The surface this nanobody covers on its target, a DUF2384 domain-containing protein from Gammaproteobacteria, is a hydrophobic patch of helical side chains bordered by charged loops.

Target sequence: MVMPRRLIMTSSTARVFRPSRRHKKGKGRGGFDPAGIFARLGLVASNREELVAEIRHGLPVNVIDKLTKELAISQQVLLQIIALPTATLTRRRAQKRLTPQESDRVYRVATAYRAALQLFEGDSEAARHWLTEPAKALGGNTPLQHLDTEAGADEVQDLIGRLEHGVIT

Starting nanobody sequence: QVQLQESGGGLVQPGGSLRLSCAASGSIFRYARVGWYRQAPGKQREPVAISTPRGTTYYAEPVKGRFTISRDNAQNKVYLQMNSLKPEDTAVYYCWLLDMLDPSESWGQGTQVTVSS

Modelled complex:
């Protein structure tokens, strides 16, 4: 075995590379929304069960506006990712809520943003840049573009996980 | 892809100090994890200190309190201040960079640090 460096680095350096334990002192709510991302989007949830209930009820339509602001992207870009036509959004604004299916797609994007923000330790400019930069690991697509399917979102989350642990494959 | 050049190694007595420097090419340094690994004769390369893009620092247990990593994103440089050096710190020190935008590792050629009485 020439180099178990990846395994040794993961096992022996895991504590060296894991700042979140030291920076999360004083967080007493179990870390459900540690960066406050869901709260900033207007989601009233303190745990996963409440979040699922919010999604099943349908998220408030203004989550679209809040998420585009958080990501610093146009509404058109977000609507393409969540497959929400402009005419449909107009109807949702009159109804004031998204459907559960639309809400789930919004949650998928919000979750990826939260993970990217954690990767860059709260640096929103770096997280946004990462999400919009083409990556060879994603076949030349941006992480944001990959969020249009569950499989693509899983790929983005896996990539973030590899980056958080210093693993390159 | 990214080229890394170390400097500052040398021979020093126990208890002495050295400062390693590493210059990185390219524009991605701000978005990279950067740091130092070392390899002693007959041993595997091991992490020493790492700085995240935001400037959070991590240290291997044997060097905590003695070594300080710092980075200069404006000049694409990372430094390792090594104080209270011990013979056990004798190794080749490598600059390391993880490009987080288009994930890949880059390594310097290494600089020798020898701590000897």
């Amino acid at each position: 075995m020439v180099m178990p460096r990846r395994l040794i680095m993961t096992s022996s350096t895991a504590r060296v590379f894991r700042p979140s334990r030291r920076h999360k002192k004083g967080k007493g709510r179990g870390g459900f929304d540690p960066a406050g991302i869901f709260a900033r989007l207007g989601l009233v949830a303190s745990n996963r069960e409440e979040l699922v209930a919010e999604i099943r009820h349908g998220l408030p339509v203004n989550v679209i506006d809040k998420l585009t602001k958080e990501l610093a992207i146009s509404q058109q870009v977000l609507l393409q990712i969540i497959a929400l036509p402009t005419a449909t959004l107009t109807r949702r604004r009159a109804q004031k809520r998204l459907t559960p299916q639309e809400s789930d797609r919004v949650y998928r994007v919000a979750t990826a943003y939260r993970a990217a923000l954690q990767l860059f330790e709260g640096d929103s400019e770096a997280a946004r840049h990462w999400l919009t930069e083409p990556a060879k690991a994603l076949g030349g697509n941006t992480p944001l573009q990959h969020l249009d399917t569950e499989a693509g979102a899983d790929e983005v989350q896996d990539l973030i996980g590899r980056l958080e642990h210093g693993v390159i494959t | 892809q990214v080229q890394l050049q170390e400097s500052g190694g040398g021979l020093v007595q126990p208890g002495g100090s050295l400062r390693l420097s590493c210059a990185a090419s390219g524009s991605i340094f701000r978005y990279a994890r950067v740091g130092w690994y070392r390899q002693a004769p007959g041993k595997q390369r091991e992490p020493v200190a790492i700085s995240t893009p935001r400037g959070t620092t991590y240290y291997a247990e044997p060097v905590k309190g003695r070594f300080t990593i710092s980075r200069d994103n404006a000049q694409n440089k990372v430094y390792l201040q090594m104080n209270s050096l011990k013979p056990e710190d004798t190794a080749v020190y490598y600059c390391w960079l993880l490009d987080m935008l288009d994930p890949s590792e880059s390594w310097g050629q290494g600089t020798q640090v020898t701590v000897s009485s």

At the outset, the binder's CDR3 lies over target L119, W130, L159, L163 and I168. CDR1 meets target D123, E125, A126 and H129, while CDR2 gathers around target F120 and E121 and also reaches F17 and P19. Numbering is sequential along each chain and follows no antibody scheme. All the structures and binding effects described here are computed predictions, not measurements. Each step alters the incumbent, meaning the best design so far.

Step 1 is R30S/Y58H/P103T. Judged against the starting design, the variant's predicted hold on the target is far looser. Beforehand, binder R30 forms salt bridges with target D123 and E125, Y58 rests on target F17 and P19, and P103 sits against target L159 and L163. Serine cannot supply the charge pairing, but the variant has no reliable placement, and the loss cannot be pinned on one change.

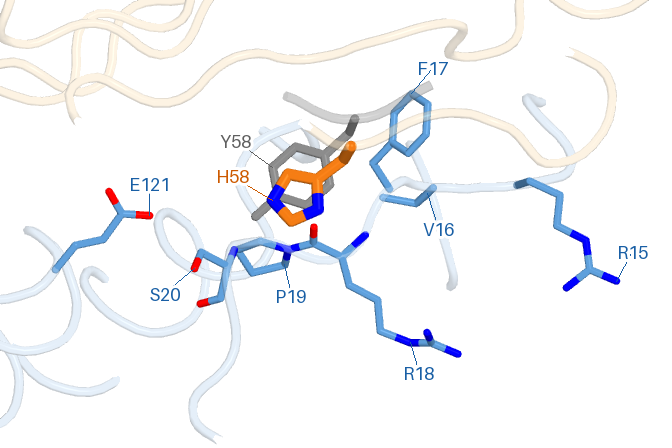
Y58H near target F17, P19 and E121, with the old side chain in gray, the new one in orange and target residues in blue. Each close-up shows one of several predicted models, with close polar atoms joined by dashes; some don't hold up in repeat predictions, and the text doesn't count them.

Step 2, R30Y/T56S/Y59Q, sharply reduces predicted binding. It removes the binder's positive charge facing target D123 and E125, trims the threonine that hydrogen-bonds to target E121, and replaces a tyrosine that only grazes target V16. Since serine keeps a hydroxyl, the arginine is the likeliest loss, though the complex is too uncertain to confirm it.

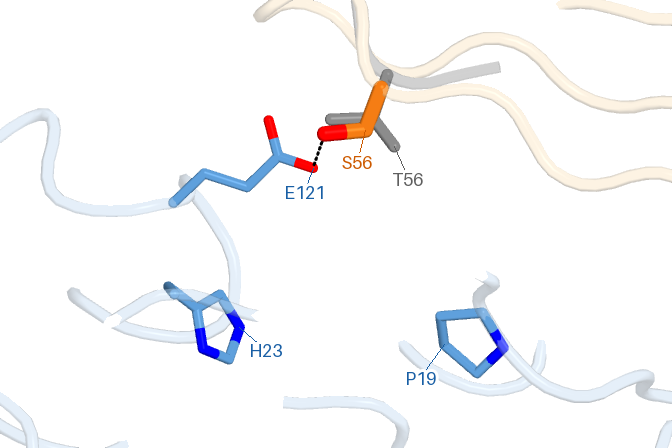
T56S with target P19, H23 and E121.

In step 3, the Y31N/Y58T/E105Y variant, modelled recognition of the target is much poorer. The binder gives up aromatic rings lying on target A126 and H129 and on target F17 and P19, along with the glutamate that pairs with target R5. No trustworthy pose emerges to show what the replacements do.

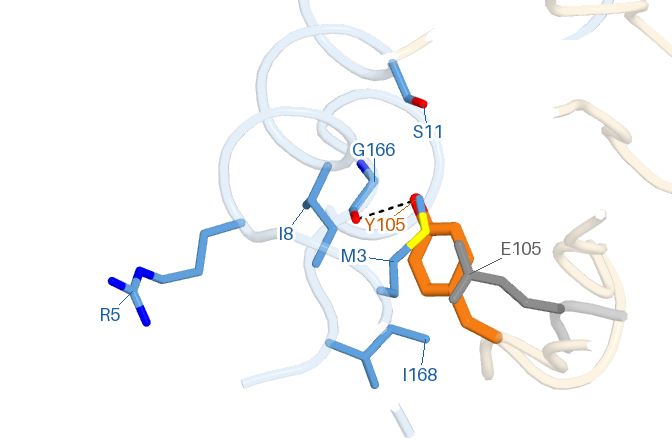
E105Y among target residues including M3, R5 and I168.

Step 4 is Y31T, and predicted binding is weaker. Where tyrosine leans on target A126 and H129, threonine also reaches F120 and W130 in a shifted pose, and binder S27 gains hydrogen bonds to target H129 and E133. In exchange, binder R33 loses its bond to the backbone of target L163, and binder L101 leaves target H129. The new contacts apparently fail to repay these losses and the missing ring.

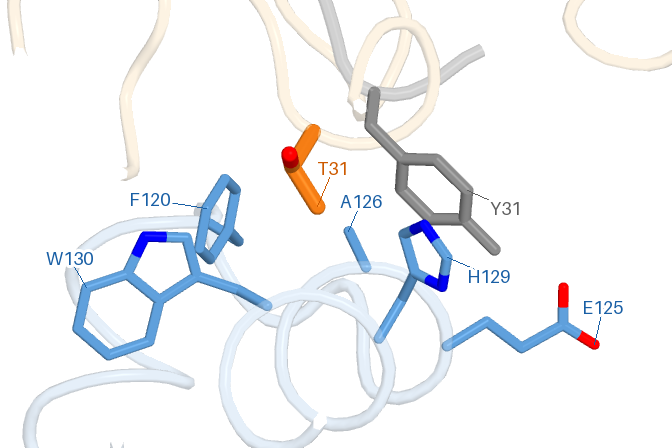
Y31T beside target F120, A126, H129 and W130.

Step 5 makes Y58H alone, which the model says probably enhances recognition of the target. The tyrosine's packing against target F17 and P19 disappears, and histidine finds no lasting partner. However, the pose adjusts so that binder M100 meets target F120. Flexible, nonpolar methionine fits well against an aromatic ring, so the benefit may be indirect. The Y58H design becomes the incumbent.

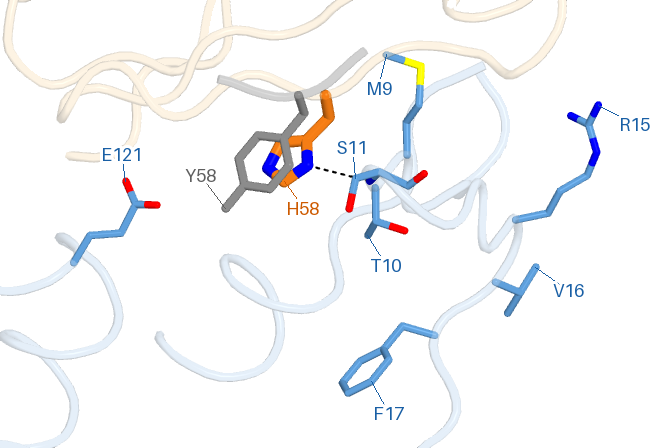
Y58H with target residues including R15, V16, F17 and E121.

After Y31S in step 6, the computed interface is plausibly far less stable. In the incumbent, binder Y31 hydrogen-bonds to target E125 as well as covering A126 and H129. Serine has a hydroxyl but neither the reach nor the broad face of tyrosine, which may explain why this variant cannot be placed with confidence.

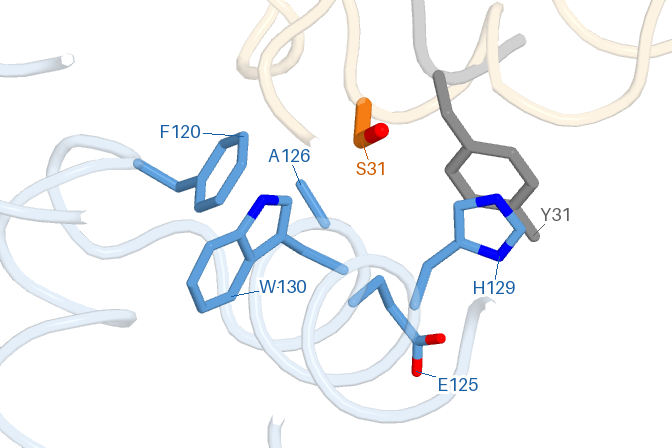
Y31S near target E125, A126 and H129.

Step 7 brings R30K/Y31Q/R33N, and the expected hold is much looser than the incumbent's. These CDR1 positions supply the salt bridges to target D123 and E125, the ring against target H129, and the hydrogen bond to the backbone of target L163. Keeping a positive charge at binder position 30 is not enough in this combination, and the new contacts remain unresolved.

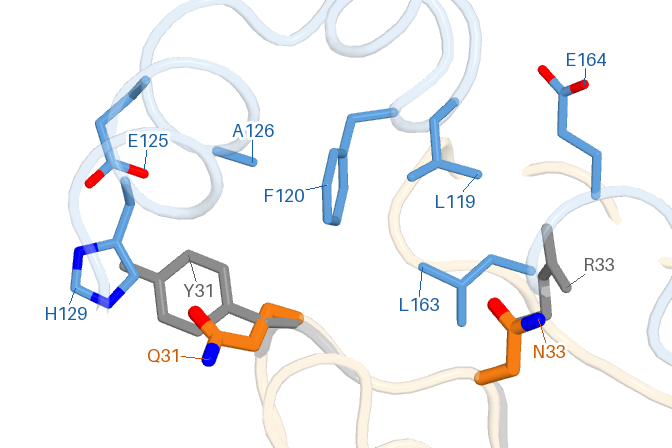
Y31Q and R33N, with the variant laid onto the earlier design's pose, near target E125, H129 and L163.

Step 8, W96L, lowers predicted binding. Binder W96 lies against target I168, whereas leucine makes no persistent contact. The pose moves, and binder Y31 loses its hydrogen bond to target E125. Leucine is still hydrophobic, so the size or shape of tryptophan seems to matter, perhaps as support for CDR3.

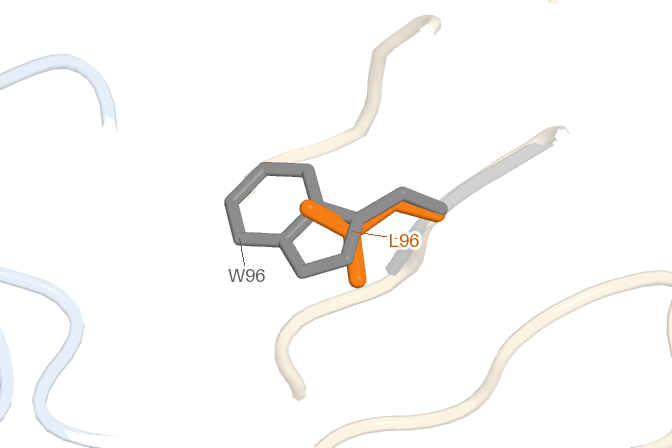
W96L, with the old binder laid onto the new pose and no target residue near enough to draw.

In the Y31F/P53R/L101N variant of step 9, predicted recognition is far poorer. Phenylalanine lacks the hydroxyl that bonds to target E125, arginine puts a long charged chain where proline meets target F120, and asparagine replaces a leucine resting on target H129 and W130. No dependable structure results, and this step cannot separate the effects.

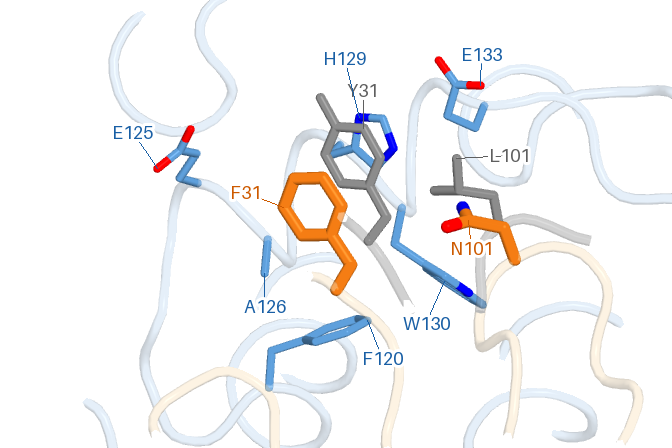
Y31F and L101N with target E125, H129, W130 and E133.

Step 10 takes L101N by itself, and computed binding is stronger. Asparagine gives up leucine's contact with target H129 but stays against W130 and hydrogen-bonds to its backbone. As the pose shifts, binder D102 trades its packing on target A135 and its bond to the K136 backbone for a main-chain hydrogen bond with target A137. This edge of the patch offers backbone polar groups, which a short amide can satisfy and leucine cannot. The incumbent now carries Y58H/L101N.

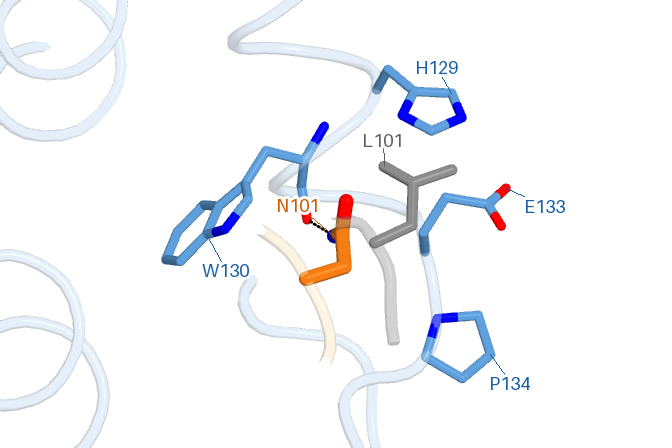
L101N beside target H129, W130, E133 and P134.

Step 11 is Y31S/I50T/D102G, which, per the model, probably improves recognition. Binder S31 loses tyrosine's bond to target E125 but nestles against target F120 and W130 and hydrogen-bonds to H129. Binder T50 drops isoleucine's contact with target F17, while G102 keeps the main-chain bond to target A137 without leaning on K136. In the shifted pose, binder S27 bonds to target H129 and E133, although binder R33, P47 and P103 let go of target L163, F17 and L159, respectively.

All three changes pass into the incumbent. Y31S alone is heavily penalized in step 6, so its effect appears to depend on the rest of the binder.

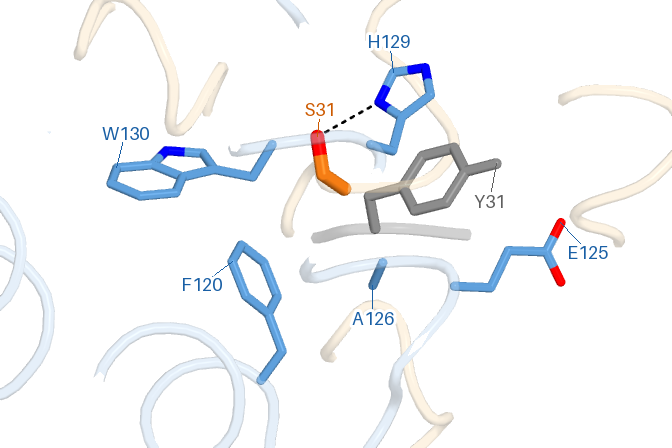
Y31S with target F120, A126, H129 and W130.

Step 12 makes the reversion G102D, and the modelled interface is plausibly much less stable. Aspartate gains a salt bridge with target K136, but the main-chain bond to target A137 goes. Binder S27 also loses its hydrogen bonds, and binder R30 its pairing with target D123. Glycine therefore matters in this background, perhaps because having no side chain lets CDR3 approach the target backbone while CDR1 stays seated.

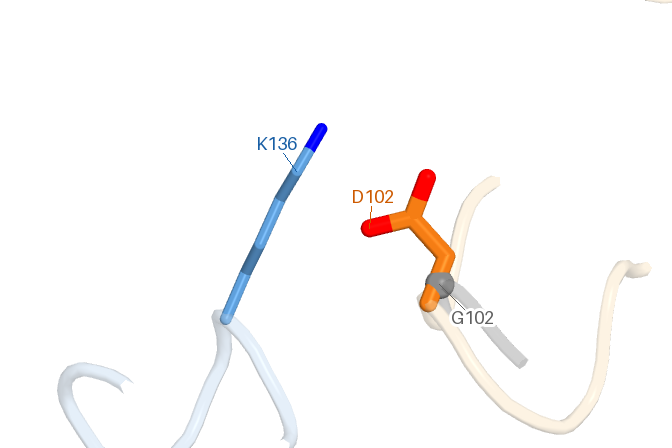
G102D next to target K136, with the old binder laid onto the new pose.

With the reversion T50I in step 13, the predicted grip is far looser than the incumbent's. Neither threonine nor isoleucine touches the target consistently here. The pose shifts, but the contacts do not explain the preference for threonine.

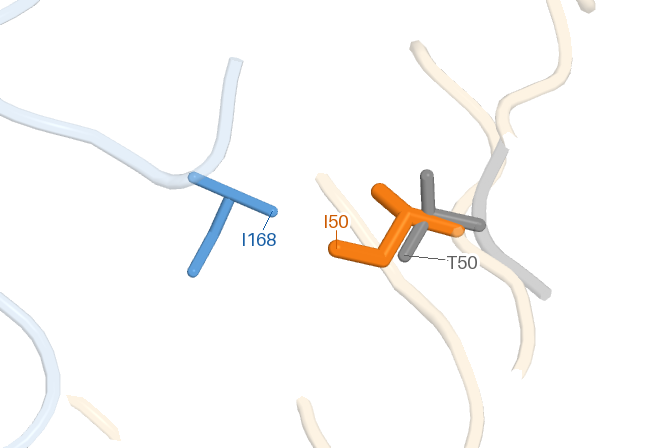
T50I with target I168.

Step 14, R30F/G102M/P103M, greatly reduces expected binding. Binder F30 still lies along target E125, A126 and H129 but cannot form salt bridges. Binder M102 touches target K136 instead of bonding to A137, and binder M103 spreads over target L159, L163 and I168. Binder R33 regains its bond to target L163, yet S27 loses its hydrogen bonds and S31 leaves target F120. The extra hydrophobic contact seems a poor trade for well-placed polar interactions.

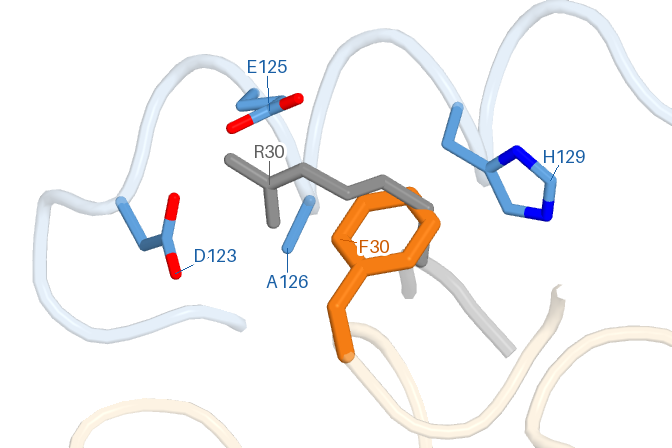
R30F beside target D123, E125, A126 and H129.

In step 15, the N101R variant, computed recognition is much poorer. In the incumbent, binder N101 fits against target W130 and A135 and hydrogen-bonds to the target backbone at W130, E133 and K136. Arginine only brushes target W130, P134 and A135, and the binder adopts a different pose. It is probably too long for a site that suits a compact amide.

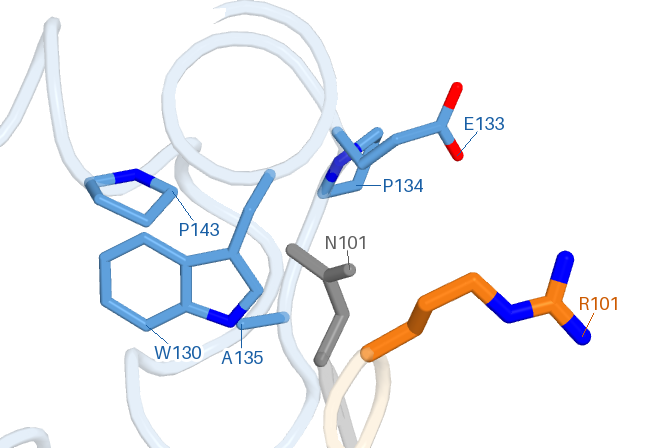
N101R among target W130, E133, P134, A135 and P143.

Step 16 is S31A/R54T/N101Y, and predicted binding is far weaker. In a different pose, binder A31 keeps none of serine's contacts. Binder T54 hydrogen-bonds to target E121 but lacks arginine's contact with D123. Binder Y101 lies on target H129, W130 and E133 without asparagine's backbone bonds. That loss echoes step 15, though any of the changes could contribute.

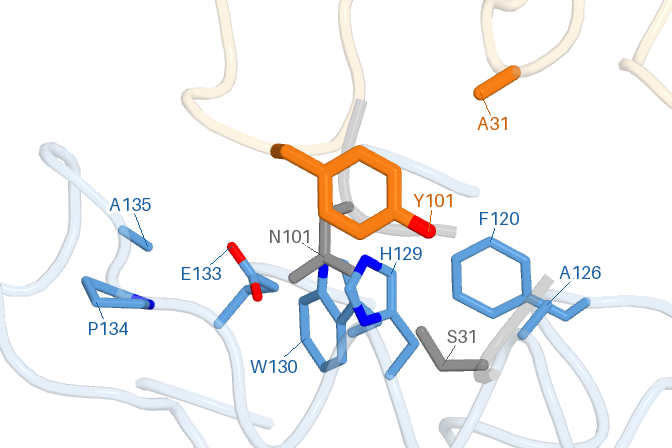
N101Y and S31A near target F120, H129, W130 and E133.

Step 17 introduces P53E/T56L/G102K, which the model suggests severely impairs recognition. Glutamate replaces a proline seated on target F120 and A126, leucine cannot maintain the hydrogen bond to target E121, and lysine replaces the glycine bonded to target A137. The new charges may be repelled by target E121 and K136, respectively, but there is no credible pose against which to check this.

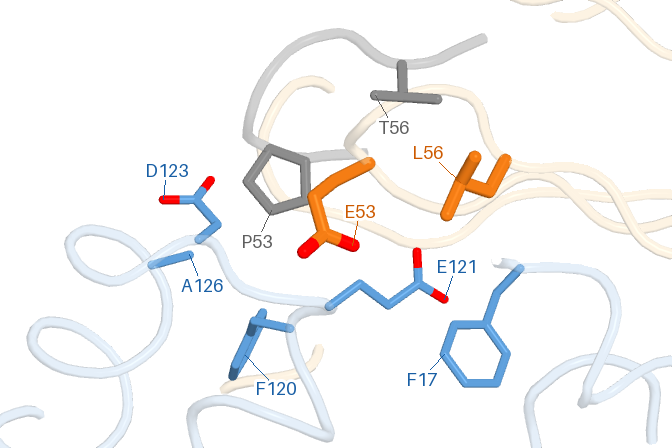
P53E and T56L with target F120, E121, D123 and A126.

After I28V/S31G/T52G in step 18, the predicted interface is plausibly less stable. Binder I28 only skims target H129 and E133, and valine makes no regular contact. The glycines scarcely reach target F120 and E121, forfeiting the hydrogen bonds from binder S31 to target H129 and from binder T52 to target E121. The binder sits differently, possibly because its loops lose hydroxyl anchors and gain flexibility.

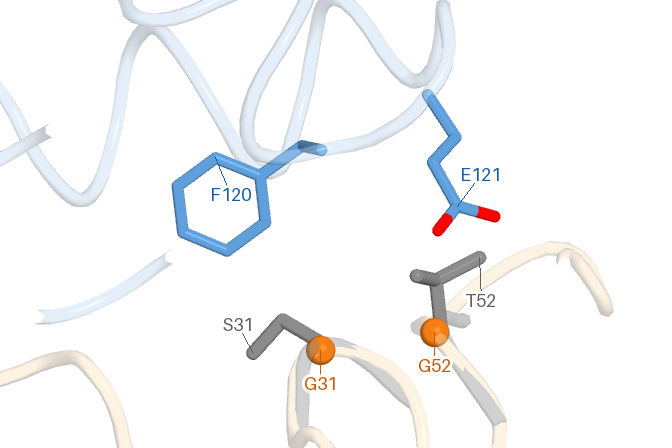
S31G and T52G near target F120 and E121, with the old binder laid onto the new pose.

The best design overall is the incumbent from step 11. It carries Y31S/I50T/Y58H/L101N/D102G, has a confidently modelled interface, and is predicted to bind far better than the starting nanobody.

Final sequence: QVQLQESGGGLVQPGGSLRLSCAASGSIFRSARVGWYRQAPGKQREPVATSTPRGTTHYAEPVKGRFTISRDNAQNKVYLQMNSLKPEDTAVYYCWLLDMNGPSESWGQGTQVTVSS

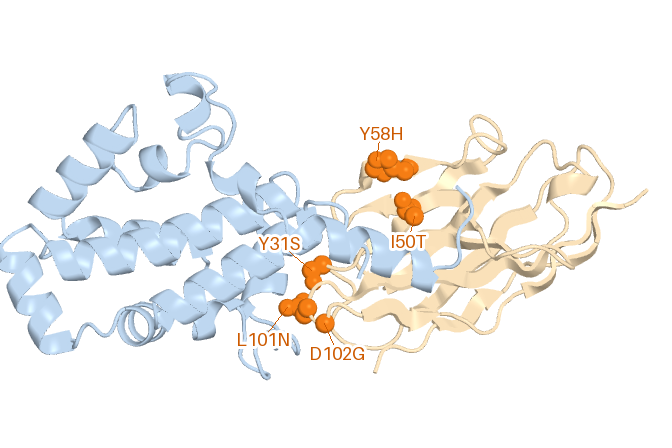
The whole final complex, with the target in pale blue, the binder in pale orange and side chains that differ from the start as orange spheres.

Against this target, the predictions favor a hydrophobic center with closely fitted polar edges. Binder M100 covers target L119, F120 and L163, supported by binder P53, L98 and P103, although none of these is varied alone. Along the acidic edge, binder R30 pairs with target D123 and E125, and binder T52, R54 and T56 hydrogen-bond to target E121. Every variant that alters these polar residues fares worse, always in company with other changes. Binder S27 and S31 add hydrogen bonds around target H129, but serine at 31 is favored only alongside T50, N101 and G102; in the earlier designs, tyrosine does better than serine or threonine.

The clearest preferences are a short amide at binder position 101 and glycine at 102, which together engage the target backbone between W130 and A137. Threonine at binder position 50 and histidine at 58 are also favored, with no direct contact to account for it, and tryptophan is preferred to leucine at 96. The predictions argue against bulk at 101, a side chain at 102 once the other changes are in place, and any new salt bridge or hydrophobic contact that comes at the cost of those backbone hydrogen bonds.